Nanobody variants against a Microbacterium polyketide cyclase family protein

The surface this nanobody covers is made of helices and neighboring loops, with a mix of nonpolar, polar and charged side chains. It belongs to a Microbacterium protein of the polyketide cyclase / dehydrase and lipid transport family. Every structure and binding effect described here is computed, not measured.

Target sequence: MPRQYVDVVEHIDAPAEAVFDRINELGRFNDWNPFPTMDPTTVTSNEGPTSGVGSVFLYEGRRLGKGRMEITGTERPSRLDVAMTFWTPKPSTSDVVFSITPAAAGGVDVHWIVSGEVNVRTWIMGKLFLDKMLANTFLTGLGTLKTLVESEIA

Starting nanobody sequence: QLQLVESGGGLVQPGGSLRLSCEASGSTSGILAYAWYRQAPGKQRELVAWINVFGFEDYADSVKGRFTISRDNAKNTVYLQMNSLRPEDTAIYYCAALPPGRGGTPAHWGKGTPVTVSS

Modelled complex:
Amino acid sequence: MPRQYVDVVEHIDAPAEAVFDRINELGRFNDWNPFPTMDPTTVTSNEGPTSGVGSVFLYEGRRLGKGRMEITGTERPSRLDVAMTFWTPKPSTSDVVFSITPAAAGGVDVHWIVSGEVNVRTWIMGKLFLDKMLANTFLTGLGTLKTLVESEIA
Amino acid sequence: QLQLVESGGGLVQPGGSLRLSCEASGSTSGILAYAWYRQAPGKQRELVAWINVFGFEDYADSVKGRFTISRDNAKNTVYLQMNSLRPEDTAIYYCAALPPGRGGTPAHWGKGTPVTVSS
């Protein structure tokens, strides 16, 4: 299975707390979930609390396979740790961190950091294409998050 | 408003080819992917092919190797090249757009373009 390290960043003109609270509400992850760009057959569900540690997001798609995201730790307003588990074709786990830091020009920079194995059903591509595809997918998610949070505080 | 207009459908003999076009107009910013669906009489609408904003594409198993989706960003148009057509491909073909949010559920649909594969 390919081993991945992805670190993408988006600037959001909003308080860190507003950004944190939106990411922390994993029950509404579908409002900015980018995975459908890779697999429109994805079916999703949630378990546990709507937000915070123990909140779980589940997905299954014909292309992406079955996967699970769980918030495992938080430090409001600057950090969320998320465990990402994939079962198809084989079980694997990735560490996910959302890091929210003040930006020099105001607002915050939000990093979506993923390390570990990324197991998707469609892995026929070379590692360079995989890295670009994953980075672009996560950037799309952060871009949608940016729009949502900025519109909510305007 | 985003509007999708399909064209290029028609009657074709088995083994023939057609190229469908889907022209997007209005607000296209933020669209994450475009897809072709089809619906035969008495059947549920099924996904045929899709292409995302990064050019990643995929196909239903029944059409792999015969159909090709492509996109012309300058013309805001998505194409479905259909080769080696079979009677089973007879359906109304719909273009759909996937906006951000809603878990990737298509939110915008064209009116459809009929394709008939028959002797």
């Amino acid at each position: 299975m390919p081993r991945q390290y992805v670190d993408v960043v988006e600037h959001i003109d909003a308080p860190a707390e507003a950004v944190f609270d939106r990411i922390n509400e994993l029950g509404r992850f579908n409002d900015w979930n980018p995975f459908p760009t890779m697999d429109p057959t994805t079916v999703t569900s949630n378990e546990g609390p709507t937000s915070g540690v123990g909140s779980v997001f589940l997905y299954e798609g014909r292309r992406l396979g079955k996967g699970r995201m769980e918030i495992t730790g938080t430090e409001r307003p600057s950090r969320l740790d998320v465990a990402m588990t994939f079962w198809t074709p084989k079980p694997s786990t990735s560490d996910v961190v959302f890091s929210i830091t003040p930006a020099a020009a105001g607002g915050v920079d939000v990093h979506w950091i993923v390390s570990g194995e990324v197991n998707v059903r469609t892995w026929i591509m070379g590692k360079l294409f995989l890295d670009k595809m994953l980075a672009n997918t996560f950037l799309t998610g952060l871009g949608t998050l940016k729009t949502l949070v900025e519109s909510e505080i305007a | 408003q985003l509007q999708l207009v399909e064209s290029g459908g028609g009657l074709v003999q088995p083994g023939g080819s057609l190229r469908l076009s889907c022209e997007a107009s209005g607000s296209t910013s933020g669209i994450l992917a475009y897809a072709w669906y089809r619906q035969a009489p008495g059947k549920q609408r099924e996904l045929v092919a899709w292409i995302n904003v990064f050019g990643f594409e995929d196909y239903a198993d029944s059409v792999k190797g015969r159909f090709t989706i492509s996109r012309d960003n300058a013309k805001n148009t998505v194409y479905l090249q259909m080769n080696s057509l079979r009677p089973e491909d007879t359906a109304i073909y719909y273009c759909a757009a996937l906006p951000p949010g809603r878990g990737g559920t298509p939110a915008h649909w064209g009116k459809g373009t009929p394709v008939t594969v028959s002797s």

Residues are numbered sequentially along each chain, not by an antibody scheme, and CDR1 to CDR3 are the binder's variable loops. Each variant is made from the best design so far, the incumbent, and compared with it.

1. Q: The starting design has no reliable modelled pose, so the contacts of its CDR2 residue Phe54 are unknown. Which word fits binding after Phe54 to Tyr: stronger or weaker? A: Weaker, by prediction. The variant cannot be placed reliably either, which leaves the cost of the added hydroxyl unexplained.

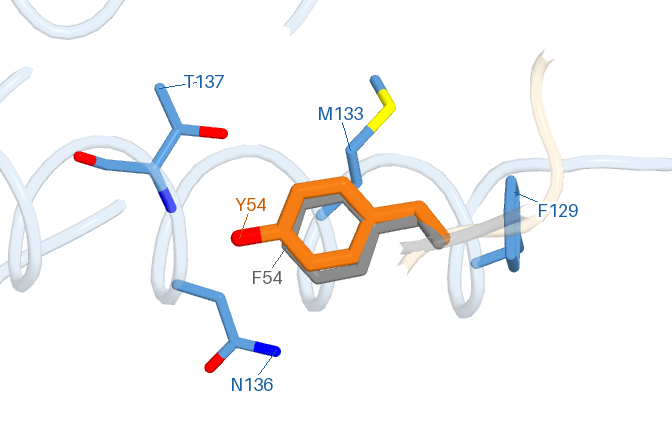
Phe54 to Tyr near target Phe129, Met133, Asn136 and Thr137, with the old binder overlaid on the new pose, the old side chain gray, the new one orange and target residues blue. The close-ups each come from a single predicted structure, whose polar contacts are dashed; a bond that most other predictions lack is treated as absent in the text.

2. Q: Phe54 to Leu trades the same binder ring for a smaller, branched side chain. Should it go into an affinity-maturation round? A: No; it is predicted to undermine binding. The pose remains uncertain, so no particular contact can be blamed.

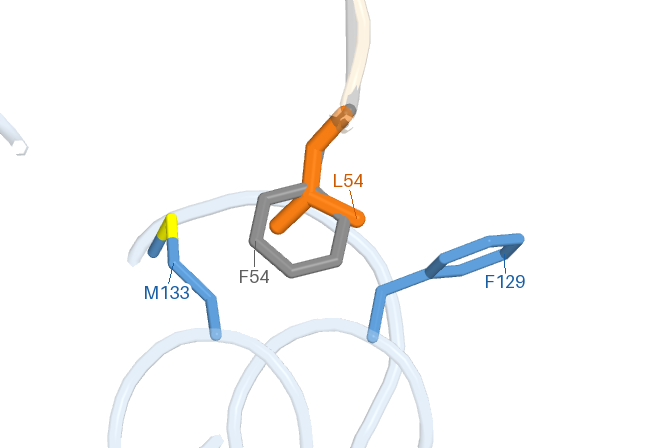
Phe54 to Leu near target Phe129 and Met133, with the old binder overlaid on the new pose.

3. Q: Trp50 to Glu puts an acid in place of a large CDR2 aromatic whose partners are also unknown. Should I worry that it might wreck binding? A: Yes, binding is predicted to worsen. No dependable pose emerges to show why, and the starting design remains the incumbent.

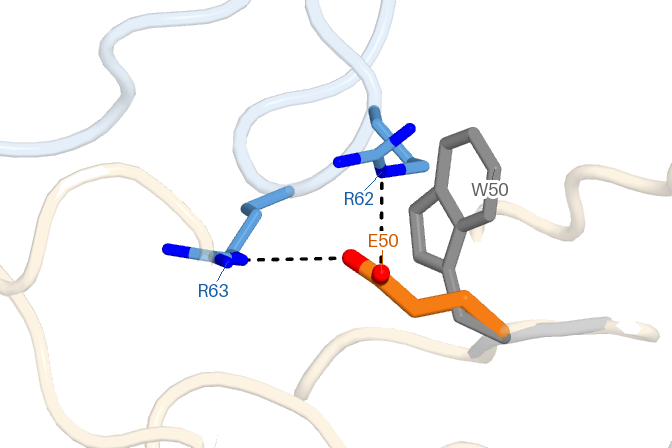
Trp50 to Glu near target Arg62 and Arg63, with the old binder overlaid on the new pose.

4. Q: Phe56 to Leu shrinks another CDR2 aromatic with no established contacts. Does this variant bind more tightly than the incumbent? A: Yes, far more tightly in the prediction, and it becomes the incumbent. The binder now has a well-defined pose, with its Leu56 against target Arg63. Leucine may fit along the arginine's hydrocarbon stem where a broad, rigid ring cannot.

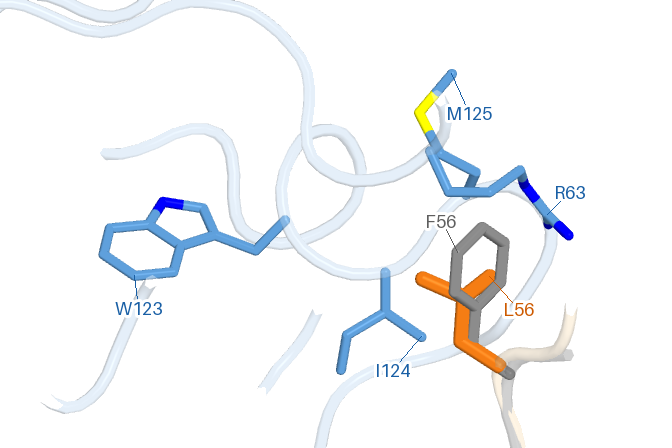
Phe56 to Leu near target Arg63, Trp123, Ile124 and Met125, with the old binder overlaid on the new pose.

5. Q: In this incumbent, binder Phe54 rests on target Met38 and Met133. Does Phe54 to Tyr make binding stronger or weaker here? A: Much weaker, as modelled, so Phe54 stays. The pose becomes uncertain again. A hydroxyl is costly to bury without a partner, and this version of the binder may not position it to find one.

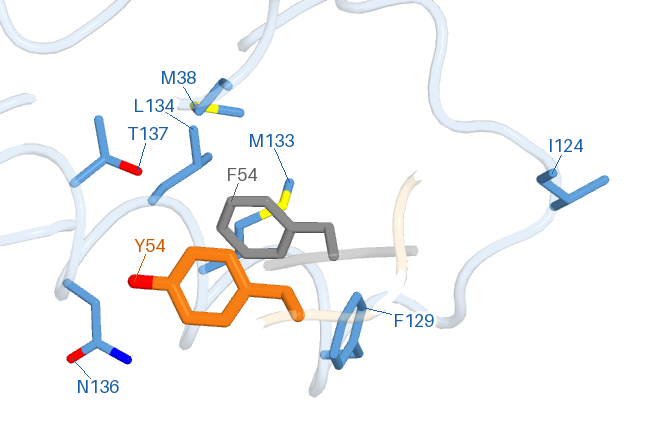
Phe54 to Tyr among target Met38, Phe129, Met133, Asn136 and Thr137.

6. Q: Ile31 to Val trims a CDR1 residue with no consistent target contact, while Phe54 to Leu removes the ring lying on the target's methionines. Should the pair go forward to affinity maturation? A: No; it is expected to undermine binding badly, and the variant has no trustworthy pose. Losing the ring is a plausible cause, since Leu54 also fares poorly in variant 2, but Val31 may contribute.

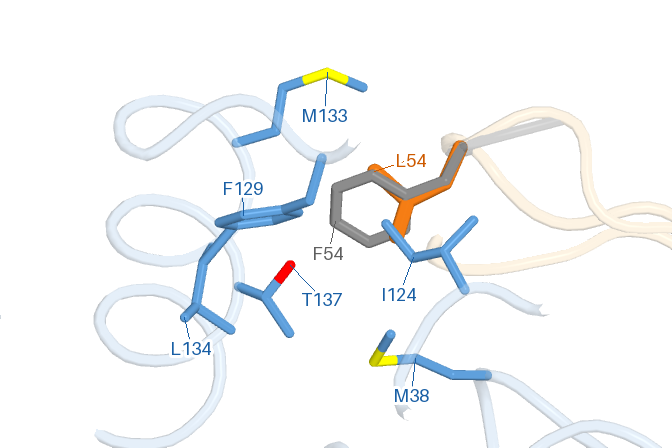
Phe54 to Leu near target Met38, Phe129 and Met133, with the variant overlaid on the earlier pose.

7. Q: Binder Leu56 lies against target Arg63, and the backbone of binder Glu57 hydrogen-bonds to that same arginine. Is Leu56 to Ile with Glu57 to Thr cause for worry? A: Yes, predicted binding worsens sharply, and both are dropped. The binder no longer settles into a clear position. Both new side chains branch next to the backbone and might distort this stretch of CDR2, though their effects cannot be separated.

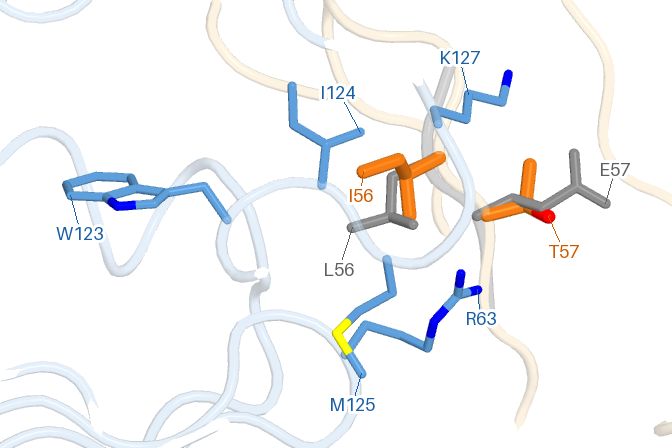
Leu56 to Ile and Glu57 to Thr near target Arg63, Ile124 and Lys127, with the variant overlaid on the earlier pose.

8. Q: Pro99, in CDR3, only grazes target Thr37. Does the Pro99 to Arg variant hold the target more tightly than the incumbent does? A: Yes, it is predicted to, and it takes over as incumbent. Arg99 also just brushes Thr37, but its neighbors change their contacts. Binder Pro100 gains packing on target Thr144, while backbone hydrogen bonds from binder Gly101 to target Asn33 and from binder Arg102 to target Asn30 disappear. The benefit may come from the loop settling differently once a proline's constraint is lifted.

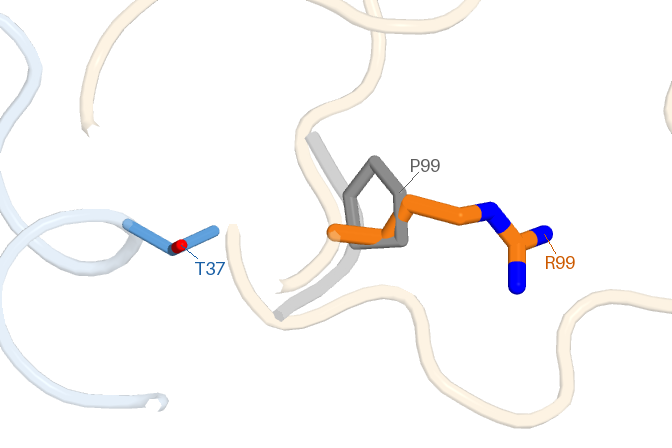
Pro99 to Arg beside target Thr37.

9. Q: With Arg99 in place, binder Phe54 touches target Met38, Met133 and Leu134. Pick the word for binding after Phe54 to Tyr: stronger or weaker? A: Neither; it is computed to be about equal, and the incumbent stays. Tyr54 keeps both methionine contacts, loses Leu134, and hydrogen-bonds to target Asn136 and Thr137 and to the backbone of Met133 and Thr137. These bonds may only just repay the cost of taking the hydroxyl out of water.

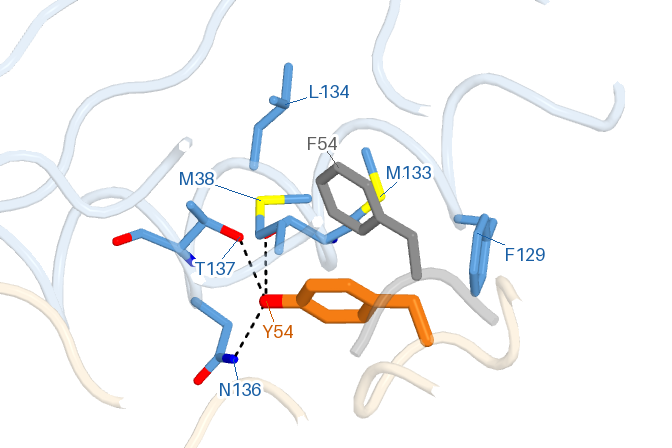
Phe54 to Tyr among target Met38, Met133, Leu134, Asn136 and Thr137.

10. Q: Binder Trp50 covers target Asp39, Pro40 and Arg63, and binder Asp58 also leans on Arg63. Do Trp50 to Met and Asp58 to Glu together belong in a maturation round? A: No; the pair is predicted to weaken binding greatly. No reliable pose survives. Methionine may be too narrow to stand in for tryptophan, or the longer acid may fit poorly; this variant cannot tell them apart.

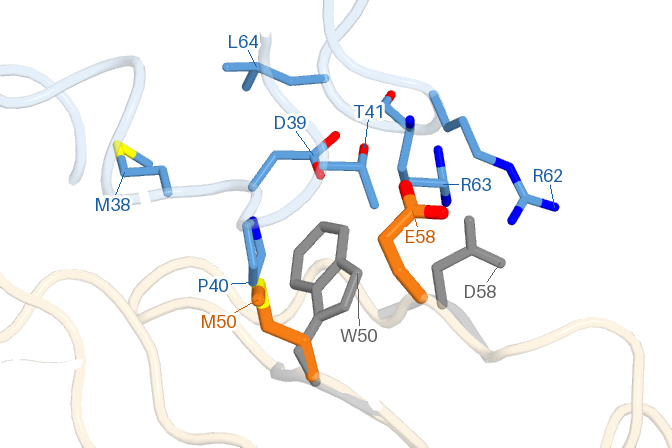
Trp50 to Met and Asp58 to Glu near target Asp39, Pro40, Arg62 and Arg63, with the variant overlaid on the earlier pose.

11. Q: Pro100 in CDR3 nestles among target Trp32, Pro34, Thr140 and Thr144. Should I fear that Pro100 to Leu will spoil binding? A: Yes, modelled binding is far worse, so Pro100 stays. The variant's placement is uncertain. Proline's compact ring probably both fits this patch and holds the loop in shape.

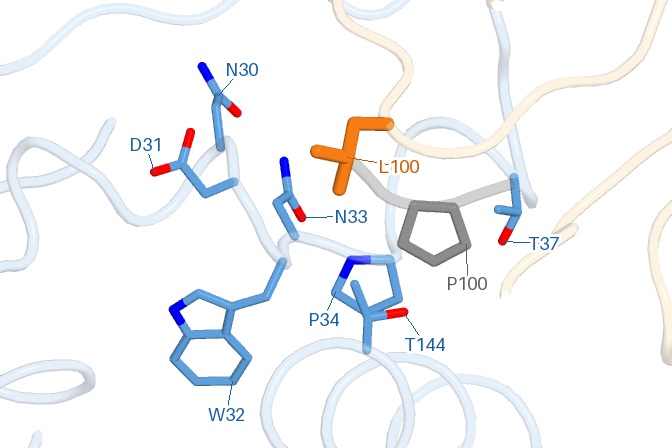
Pro100 to Leu near target Trp32, Pro34, Thr37 and Thr144.

12. Q: Leu98, also in CDR3, sits against target Thr37 and Pro40. Does Leu98 to Val give tighter binding than the incumbent's? A: No, the prediction is for far looser binding, and the pose is no longer dependable. Valine is nonpolar too, but shorter, so it may fail to reach across both target residues.

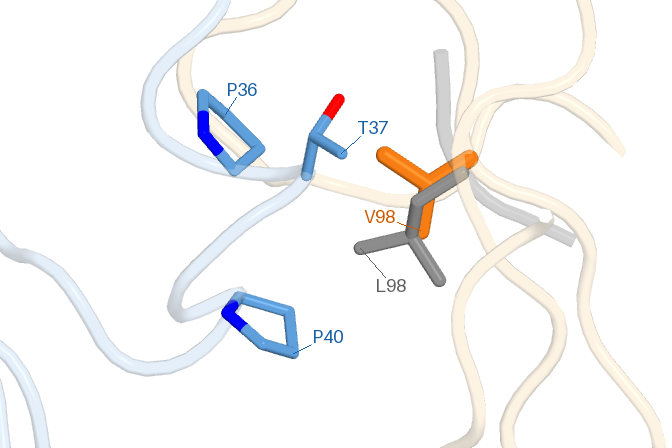
Leu98 to Val near target Pro36, Thr37 and Pro40.

13. Q: Leu56 to Gln makes the binder's contact with target Arg63 more polar, and Pro100 to Leu alters the residue on target Trp32, Pro34, Thr140 and Thr144. Is binding stronger or weaker with both? A: Far weaker, by prediction, with no clear pose, so neither is kept. Leu100 alone causes a large loss in variant 11, so little can be concluded about Gln56.

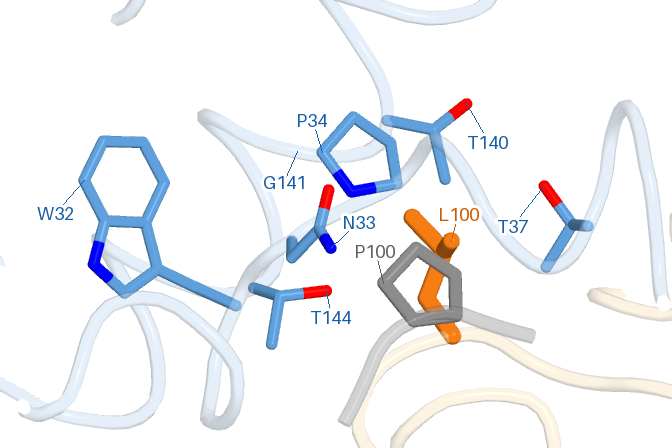
Pro100 to Leu near target Trp32, Pro34, Thr140 and Thr144.

14. Q: Ala33 in CDR1 makes only glancing contact with target Thr37 and Met38. Should Ala33 to Ser go into affinity maturation? A: It is optional; predicted binding is about the same, and the incumbent holds. Binder Ser33 adds a hydrogen bond to the backbone of target Thr37, perhaps worth about as much as the bonds to water it gives up.

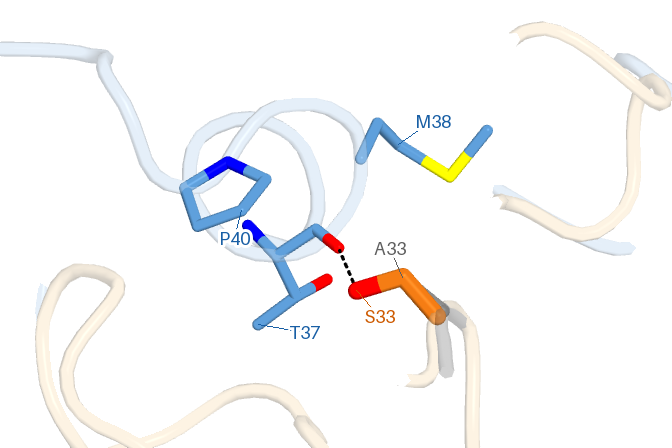
Ala33 to Ser near target Thr37, Met38 and Pro40.

15. Q: Binder Ala33 skims target Thr37 and Met38, and binder Phe54 rests on target Met38, Met133 and Leu134. Should I worry about making Ala33 to Ser and Phe54 to Tyr together? A: No, the pair is expected to enhance binding, and this variant becomes the incumbent. Both residues form the hydrogen bonds they make singly, and Tyr54 now packs against target Phe129 and Asn136 as well as the methionines. Each replacement alone is neutral in the same background (variants 9 and 14), so the gain belongs to the combination. Both engage target Thr37, and each may steady the other.

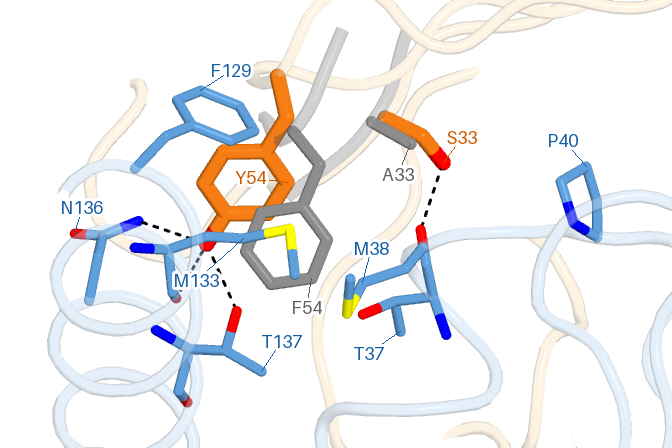
Ala33 to Ser and Phe54 to Tyr among target Thr37, Met38, Phe129, Met133, Asn136 and Thr137.

16. Q: Binder Arg99 lightly touches target Thr37, while binder Pro100 now meets target Pro34, Thr37, Thr140 and Thr144. Does a variant with Arg99 to Tyr and Pro100 to Ile bind more tightly? A: No, it is computed to bind much less tightly, and the incumbent stays. Tyr99 still only grazes Thr37, Ile100 trades Thr37 for target Trp32, and binder Tyr54 loses its hydrogen bond to target Asn136. Losing the proline may shift the binder, which would fit variant 11, but Tyr99 could share the blame.

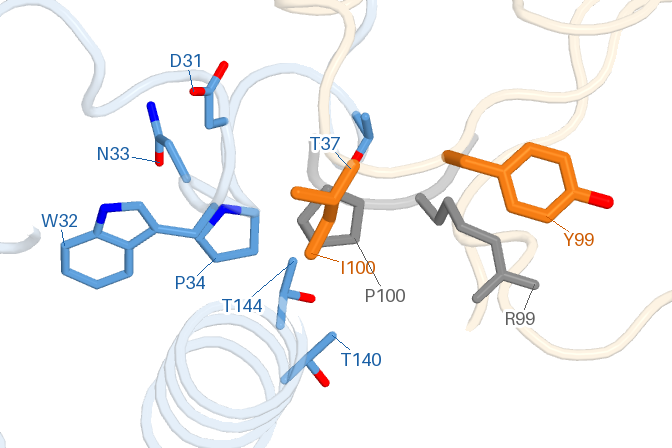
Arg99 to Tyr and Pro100 to Ile near target Trp32, Pro34, Thr37, Thr140 and Thr144.

17. Q: Binder Trp50 still spans target Asp39, Pro40 and Arg63. With Trp50 to Met alone, is binding stronger or weaker? A: Much weaker in the model, so Trp50 is retained. Met50 reaches only Pro40. The broad indole ring seems needed to bridge these target loops, which is consistent with the poor showing of glutamate here.

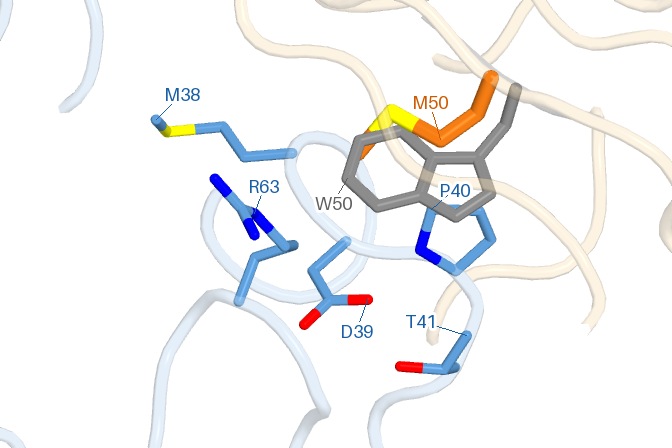
Trp50 to Met near target Asp39, Pro40 and Arg63.

18. Q: Leu98 to Asn puts a polar amide where the binder's leucine meets target Thr37 and Pro40. Should it join a maturation round? A: No; it is predicted to undermine binding. Asn98 keeps Thr37 but loses Pro40, and the binder's framework residue Leu47 loses Pro40 too. Together with the valine result, this suggests that the position needs both reach and nonpolar character.

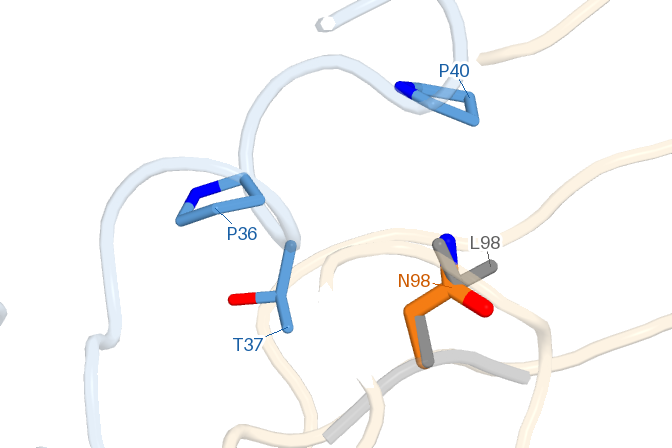
Leu98 to Asn near target Pro36, Thr37 and Pro40.

The best design overall is variant 15, which carries Ala33 to Ser, Phe54 to Tyr, Phe56 to Leu and Pro99 to Arg. It is predicted to bind far better than the starting design, with a confidently modelled interface.

Final sequence: QLQLVESGGGLVQPGGSLRLSCEASGSTSGILSYAWYRQAPGKQRELVAWINVYGLEDYADSVKGRFTISRDNAKNTVYLQMNSLRPEDTAIYYCAALRPGRGGTPAHWGKGTPVTVSS

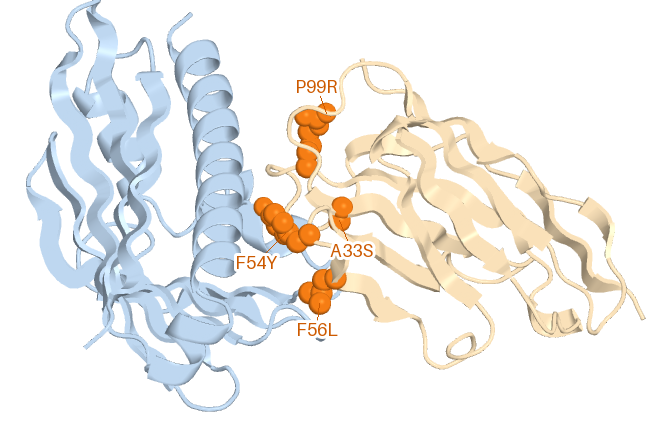
The whole final complex, with the target pale blue, the binder pale orange and the side chains that differ from the start as orange spheres.

The predictions favor a binder that gathers CDR2 around target Arg63, with a broad tryptophan at position 50 and leucine in preference to phenylalanine at 56. Nearby, binder Asp58 and Asp61 form salt bridges with target Arg62, although no variant isolates their value. In CDR3, the favored residues are a nonpolar leucine at 98, long enough to reach target Pro40, and a compact proline at 100 against target Pro34, Thr140 and Thr144. Arginine does better than proline at binder position 99, apparently through loop shape.

Hydroxyls are favored as a pair: serine at binder position 33, bonding to the backbone of target Thr37, and tyrosine at 54, lying on target Met38 and Met133 while bonding to target Asn136 and Thr137. Without the serine, that tyrosine is neutral or harmful, depending on the rest of the binder. The predictions argue against removing the binder's aromatic rings at 50 or 54, putting a short or polar side chain at 98, and exchanging Pro100 for a larger aliphatic residue.